Scientist: The surface this nanobody covers is mostly helical, with a hydrophobic patch bordered by charged side chains. It belongs to a TetR family transcriptional regulator from Burkholderiaceae.

The target is: MREVARELGVDAALIAHHFGTKETLWLAVVEQIAELAVPMFDAMRALRTSPLPHRDRVRRAIELCVDHEFDEPDMGMFFSTAATEVGGRLDRLQEQIVRPYYDVMFPLLSDAVEAGVIRPVEPTVLFFMIASAIGTTVSYSHMMLEYTSLPTQPDAFRKAVVDVAFNVVGG

The starting nanobody is: QVQLQESGGGLVQAGGSLRLSCAASGNTFILSSKGWYRQAPGKEREFVAAIFSDDESIYADSVKGRFTISRDNAKNTVYLQMNSLKPEDTAVYYCASFRFSYWGQGTQVTVSS

Co-folded model of the target and the binder:
Amino acid sequence: MREVARELGVDAALIAHHFGTKETLWLAVVEQIAELAVPMFDAMRALRTSPLPHRDRVRRAIELCVDHEFDEPDMGMFFSTAATEVGGRLDRLQEQIVRPYYDVMFPLLSDAVEAGVIRPVEPTVLFFMIASAIGTTVSYSHMMLEYTSLPTQPDAFRKAVVDVAFNVVGG
Amino acid sequence: QVQLQESGGGLVQAGGSLRLSCAASGNTFILSSKGWYRQAPGKEREFVAAIFSDDESIYADSVKGRFTISRDNAKNTVYLQMNSLKPEDTAVYYCASFRFSYWGQGTQVTVSS
């Protein structure tokens, strides 16, 4: 809250004076995260109509998600924080981030399951597991440094996250 | 952290060709996916093409068969070869790393009929 106020150049006392200002800042963050993800969503929509085999469409979608998370690690941290939200905040998160993400990713997973090129698992559960795992792994990679130096090797780390996530989907 | 600079735009007659370049500097994620987007006056920004870490690529239906995305990892540069240009391709073209720290100023492509 205070850090966002400083970034926007607004007086903290002015923000505290307005009823609902914390909710307004929350919504602004959600909108920003959603806007930054639009290019990724557009590329994923193109995957579904591409000539790539269904299995490859899933791998490329995972690559796009991983690359986006390296750019916007706040998205993974935001999902983690928002997991306990209810009411209006949950509604906005669902509408602006989760639904658009699900709408582009679920068809790719579902098509691959139906084509028999990934394991016959429930695609909605798979979506939530993969999205959460990618976000958390990339956003919290500093914890990983206690156990491996892999996060200090950017291209190798990226490849490892993509490979592991793709193995999870049974590809 | 990442800075993107597009170049190679210009005015061209329908049926002509242009090659756009996007030089990236800053970070070390050379193998990340890269893309091209465009925005025509009064329209939303739209996806054009993306290239993946192993040079596999995908295209919007409107440009498929006419545009080719490629990259030179040694120069950290992405290219968009645009052939058989149509007036409908007139737009400002933006490159993106799917590390979307910045959209550059873009490069104007104008296709006259």

How should I read the comparisons?

Colleague: Every structure and every verdict on binding is computed, and none is measured. Each variant is compared with the parent sequence, meaning the best design so far. Mutations are always in the nanobody, and numbering runs sequentially along each chain, without an antibody scheme.

Scientist: Take L31A/Y59F/R99P. Leu31 rests on target Asp155, Tyr59 grazes target Ala46, and Arg99 lies against target Phe70 and forms a salt bridge with Asp71.

Colleague: This is predicted to weaken binding, and no reliable pose emerges. Proline may distort CDR3, but the three effects can't be separated.

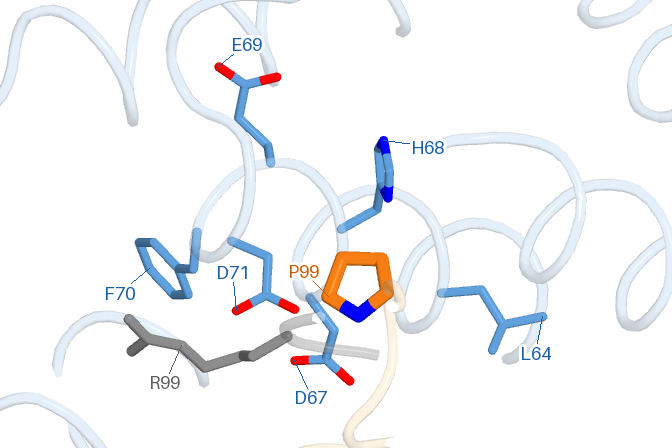
R99P overlaid on the parent pose near target Phe70 and Asp71, with the old side chain gray, the new one orange and target residues blue. Here and below, any dashes link polar atoms that lie close in one sampled model; the text goes by what most predictions agree on, which may be fewer bonds.

Scientist: What about F29I/S53N/S101R? Phe29 has no steady contact, Ser53 hydrogen-bonds to target Glu63, and Ser101 brushes target Asp71.

Colleague: It is expected to be a much weaker binder, with no dependable placement. Disturbing the Glu63 bond could contribute.

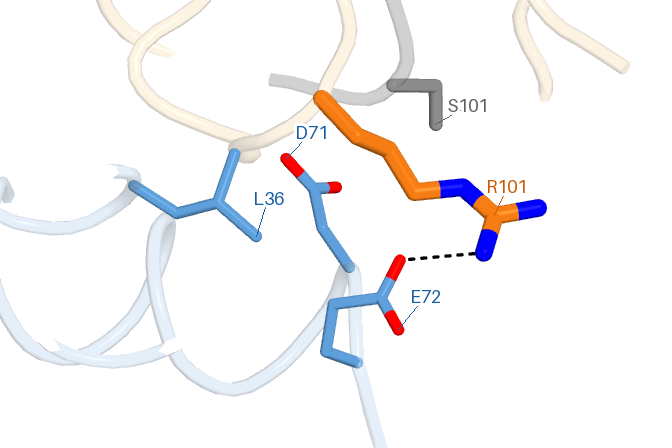
S101R beside target Leu36, Asp71 and Glu72.

Scientist: And S32D/F52Q/F98A? Ser32 skims target Asp67 and Arg158. Phe52 covers target Arg60, Glu63 and Leu64, while Phe98 sits on target Pro39, Ala43 and Leu64.

Colleague: Predicted binding weakens sharply, and the pose is uncertain. Removing both rings probably strips away much of the hydrophobic contact.

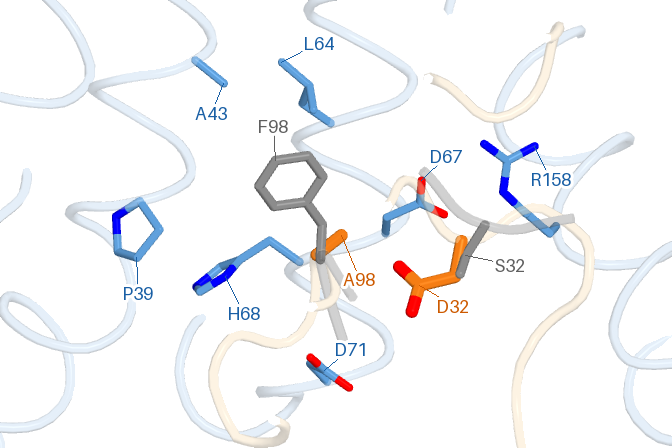
F98A and S32D overlaid on the parent pose near target Pro39, Leu64 and Asp67.

Scientist: How does S33G/F98I/S101T fare? Besides changing Phe98 and Ser101, it replaces CDR1's Ser33, which hydrogen-bonds to target Asp67 through backbone and side chain.

Colleague: It is predicted to weaken binding greatly. Its contacts are unresolved, though losing the Ser33 hydroxyl and the ring may both matter.

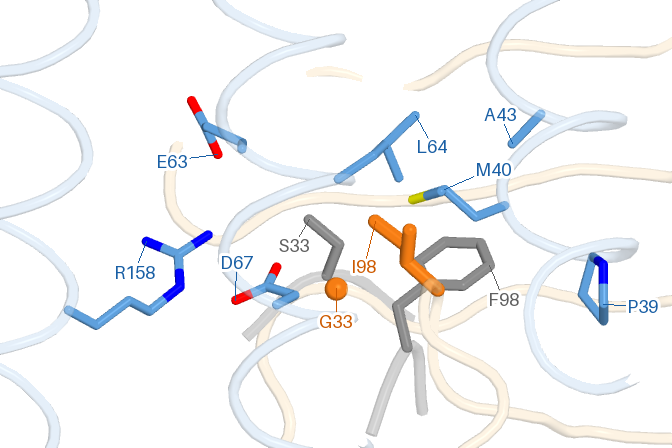
F98I and S33G overlaid on the parent pose near target Leu64 and Asp67.

Scientist: What does F98Y do alone, adding a hydroxyl to the ring on target Pro39, Ala43 and Leu64?

Colleague: A weaker binder is expected, without a trustworthy pose. The hydroxyl may be awkward to accommodate in this sequence.

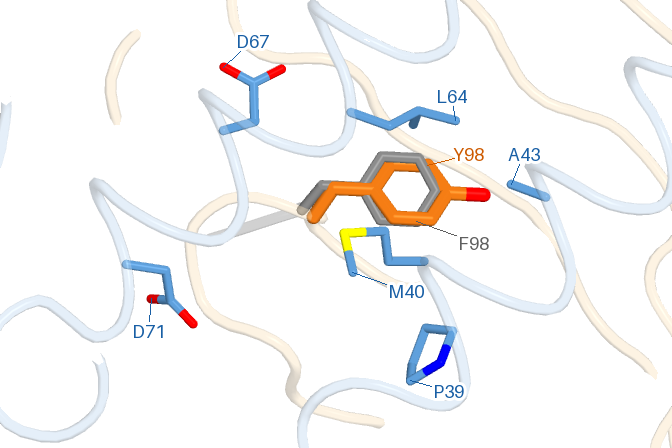
F98Y among target Pro39, Met40, Ala43 and Leu64.

Scientist: Consider S33P/F52L/F98I, changing the serine bonded to target Asp67 and both rings on target Leu64.

Colleague: Binding is predicted to weaken severely, with no clear pose. Proline lacks both a hydroxyl and a backbone NH, and the aliphatic replacements may fit less well than rings.

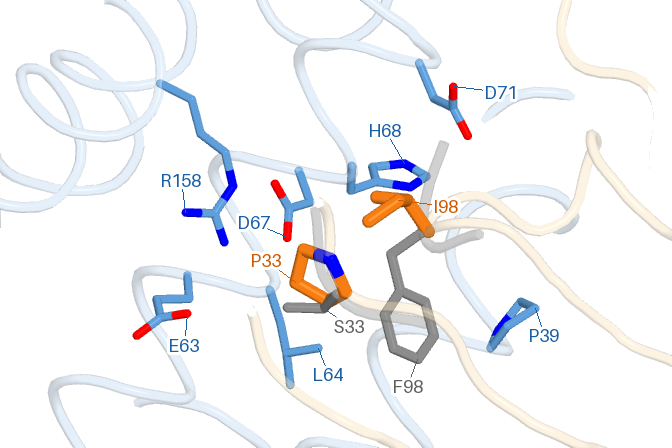
F98I and S33P overlaid on the parent pose near target Leu64 and Asp67.

Scientist: And S32D/Y59W/S97D? Ser32 and Tyr59 touch the target only lightly, and CDR3's Ser97 has no stable contact.

Colleague: That is expected to be a far weaker binder. Its placement is unsettled, but target Asp67 and Asp71 might repel the added negative charges.

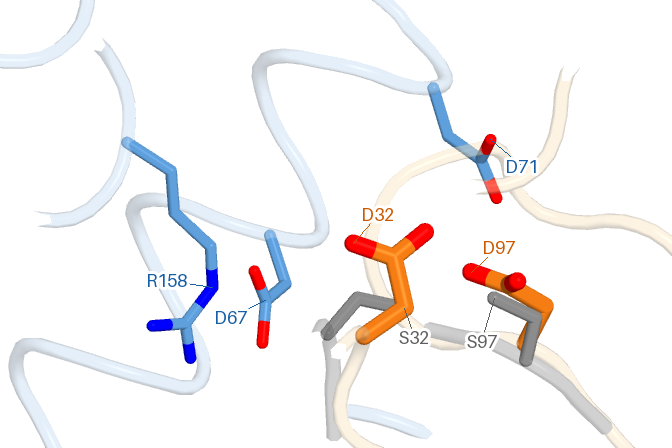
S32D and S97D overlaid on the parent pose near target Asp67, Asp71 and Arg158.

Scientist: What of S32N alone, where serine just reaches target Asp67 and Arg158?

Colleague: It is predicted to weaken binding markedly, leaving no reliable pose. Such faint contacts don't explain that; perhaps CDR1 needs a small residue here.

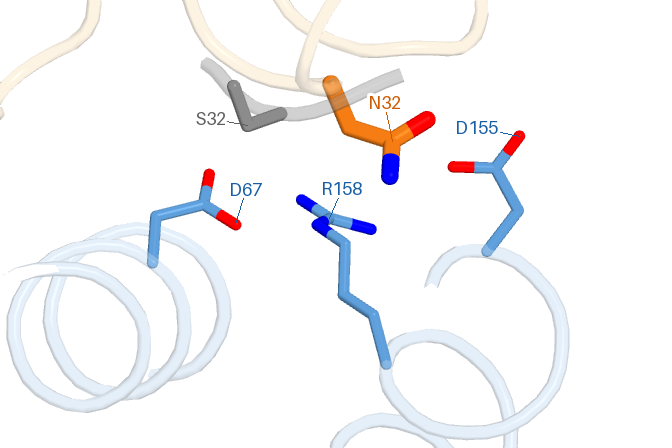
S32N near target Asp67, Asp155 and Arg158.

Scientist: S33R/R99S/F100L changes the hydrogen-bond partner of target Asp67, the salt-bridge partner of target Asp71, and Phe100, which grazes target Leu36 and Asp71. What happens?

Colleague: The prediction is much weaker binding, with uncertain contacts. Arginine may be too bulky for Ser33's place.

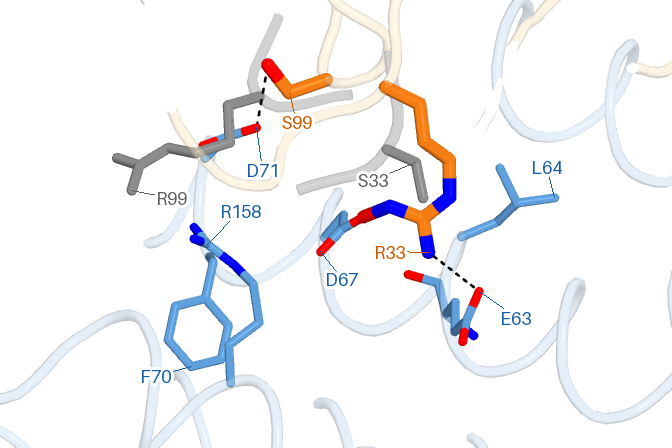
S33R and R99S near target Asp67, Phe70 and Asp71.

Scientist: And R99A by itself, replacing the arginine that lies on target Phe70 and pairs with Asp71?

Colleague: It is predicted to strengthen binding greatly, and this becomes the parent sequence. Ala99 only brushes target Asp67 and Asp71, so its contacts don't explain the gain. An exposed salt bridge often contributes little, and removing the long side chain may let neighbouring residues settle.

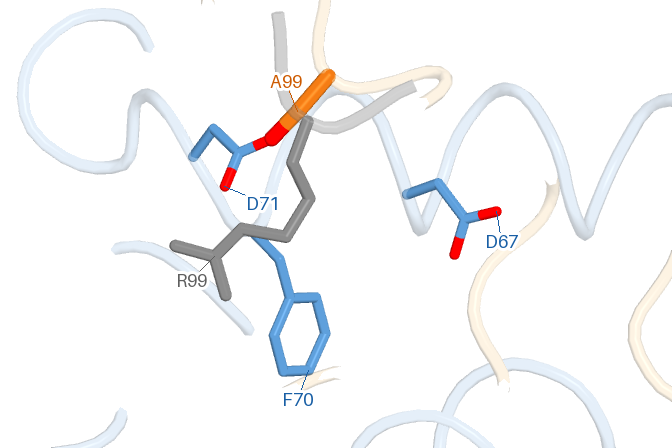
R99A beside target Asp67, Phe70 and Asp71.

Scientist: On that background, what about F29L/L31G/F98Y? Phe29 now meets target Phe70 and Pro154, and Leu31 rests on target Asp155 with a backbone hydrogen bond. Phe98 contacts target Met40, Ala43 and Leu64, bonding backbone to backbone with His68.

Colleague: A stronger binder is expected, and all three mutations join the parent sequence. Leu29 adds target Asp155 and Arg158 to its contacts, while Gly31 keeps the backbone bond. Tyr98 gains target Pro39 but loses the His68 bond, and Phe52 reaches target Leu47. Broader packing may explain the gain, though no single mutation earns the credit, and F98Y alone is unfavorable in the starting sequence.

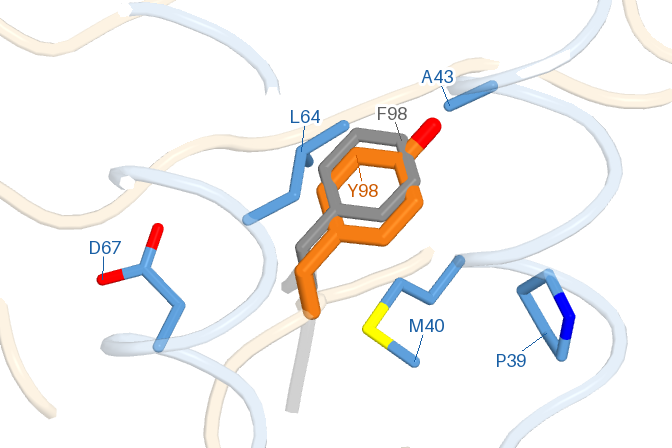
F98Y against target Pro39, Met40, Ala43 and Leu64.

Scientist: How about S32Q/Y98V/S101I? Ser32 skims target Asp67, Asp155 and Arg158, Tyr98 covers the hydrophobic patch, and Ser101 touches target Leu36 and hydrogen-bonds to Asp71.

Colleague: Predicted binding weakens steeply. Gln32 leans on target Asp67 and Ile101 on target Asp71 and Glu72, but Val98 leaves the patch. The hydrogen bonds from positions 53 and 101 also disappear, and these losses probably outweigh the new contacts.

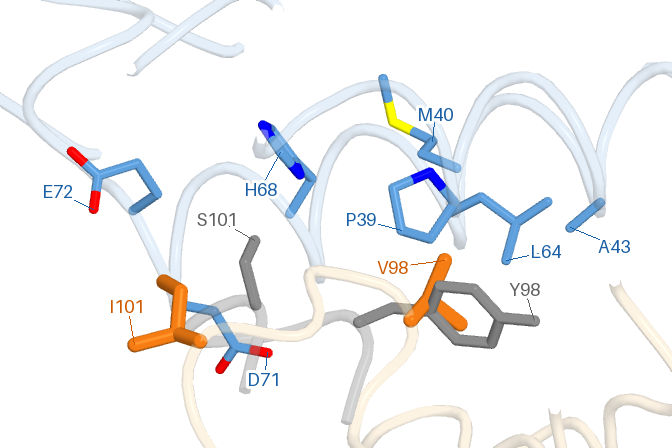
Y98V and S101I near target Pro39, Leu64, Asp71 and Glu72.

Scientist: And G31S/D54Y/Y98W? Gly31 bonds to target Asp155, Asp54 forms a salt bridge with target Arg60, and Tyr98 occupies the patch.

Colleague: It is expected to be a far weaker binder, with no convincing pose. Tyrosine can't replace the charge pair, and tryptophan may crowd the patch.

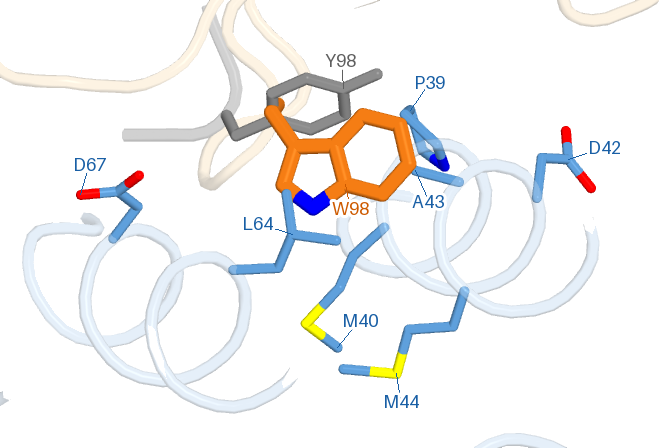
Y98W overlaid on the parent pose near target Pro39, Met40, Ala43 and Leu64.

Scientist: What does L29R do, given that leucine contacts target Phe70, Pro154, Asp155 and Arg158?

Colleague: It is predicted to weaken binding substantially. Arg29 forms a salt bridge with target Asp67 but sits close to the positive Arg158, and the hydrogen bonds from binder Gly31 and Ser53 vanish. Repulsion and lost packing likely cost more than the bridge returns.

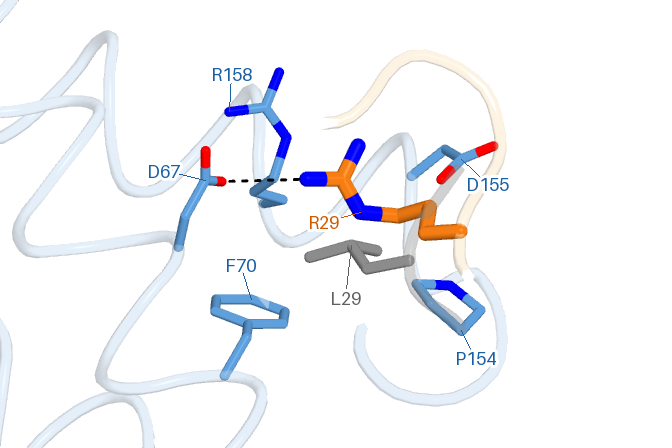
L29R among target Asp67, Phe70 and Arg158.

Scientist: Take L29Y/I30W/Y98N. Ile30 only grazes target Asp155, while Leu29 lies by target Phe70 and Tyr98 on the patch.

Colleague: This is expected to be a weaker binder. Tyr29 keeps only target Asp155 and Arg158, and neither Trp30 nor Asn98 holds a steady contact. Binder Lys64 gains a hydrogen bond to the backbone of target Thr49, apparently too little to offset the lost packing.

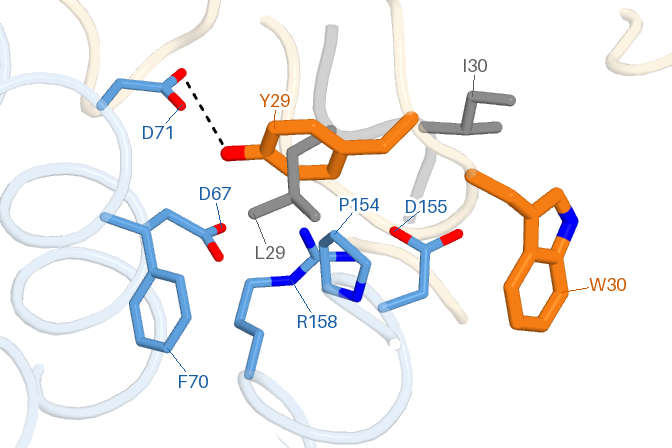
L29Y and I30W near target Phe70, Asp155 and Arg158.

Scientist: And L29K, replacing that same leucine by target Phe70 and Arg158?

Colleague: Much weaker binding is predicted. The pose is unreliable, but as with arginine, a positive charge near Arg158 is a plausible cause.

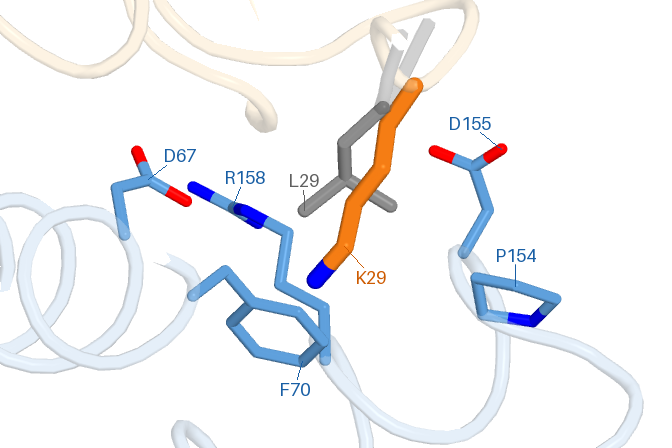
L29K overlaid on the parent pose near target Phe70, Pro154 and Arg158.

Scientist: What about F52Q/S53Y/Y98I? Phe52 spans target Leu47, Arg60, Glu63 and Leu64, Ser53 bonds to Glu63, and Tyr98 shares Leu64.

Colleague: Binding is predicted to weaken drastically, with no settled pose. Losing two central rings and a small hydrogen-bond donor probably undermines the fit.

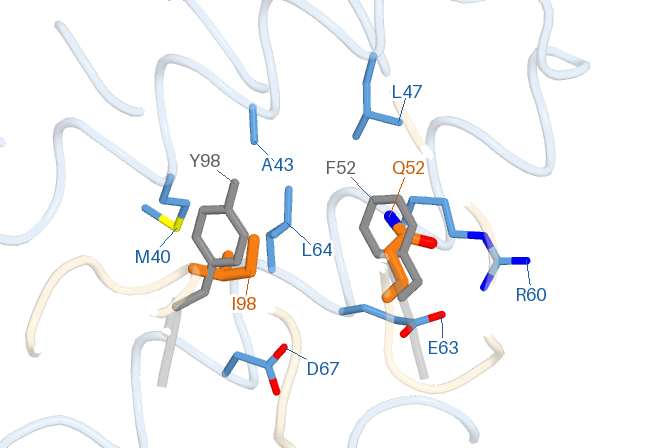
Y98I and F52Q overlaid on the parent pose near target Leu47, Arg60 and Leu64.

Scientist: And Y98Q alone, where tyrosine rests on target Pro39, Met40, Ala43 and Leu64?

Colleague: It is predicted to weaken binding. Gln98 contacts target Asp71 instead, and Phe52 loses target Leu47. A flexible polar side chain seems a poor substitute for a ring on this nonpolar surface.

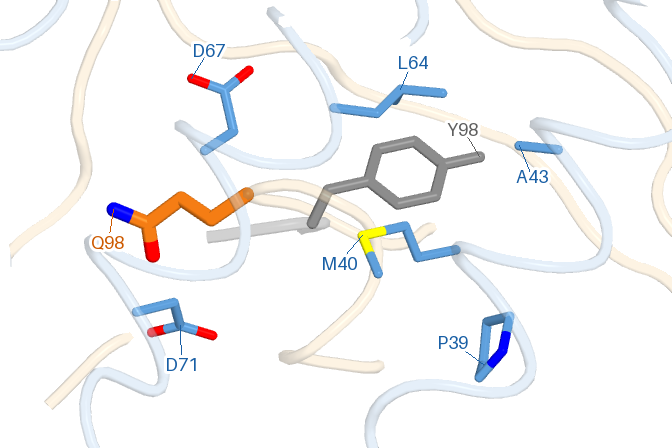
Y98Q near target Pro39, Leu64 and Asp71.

Scientist: Which design comes out best overall?

Colleague: The one carrying F29L/L31G/F98Y/R99A, which has a confidently modelled interface and is expected to be a far stronger binder than the start.

Its sequence is: QVQLQESGGGLVQAGGSLRLSCAASGNTLIGSSKGWYRQAPGKEREFVAAIFSDDESIYADSVKGRFTISRDNAKNTVYLQMNSLKPEDTAVYYCASYAFSYWGQGTQVTVSS

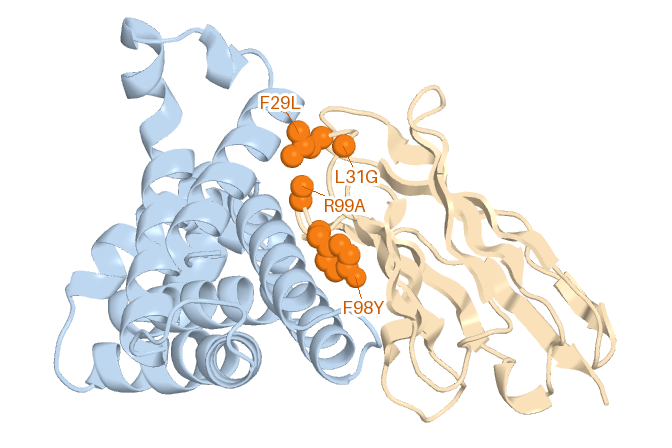
The final complex, with the target pale blue, the binder pale orange and side chains that differ from the start as orange spheres.

Scientist: So what does this target want from a binder?

Colleague: The predictions favor aromatic rings around target Leu64: phenylalanine at binder position 52, and phenylalanine or tyrosine at 98, depending on the surrounding sequence. Binder Tyr37, Phe47, Ile58 and Trp103 extend the packing, though no variant tests them. Short polar residues meet the charged border, with Ser33 on target Asp67, Ser53 on Glu63, Asp54 on Arg60 and Ser101 on Asp71. Those four, like Phe52, change only in combinations, so their individual worth is uncertain.

The clearest predicted gain comes from alanine in place of arginine at 99, and the best design pairs it with leucine at 29 and glycine at 31. The predictions argue against positive charge at 29, enlarging Ser32, and giving up the ring at 98.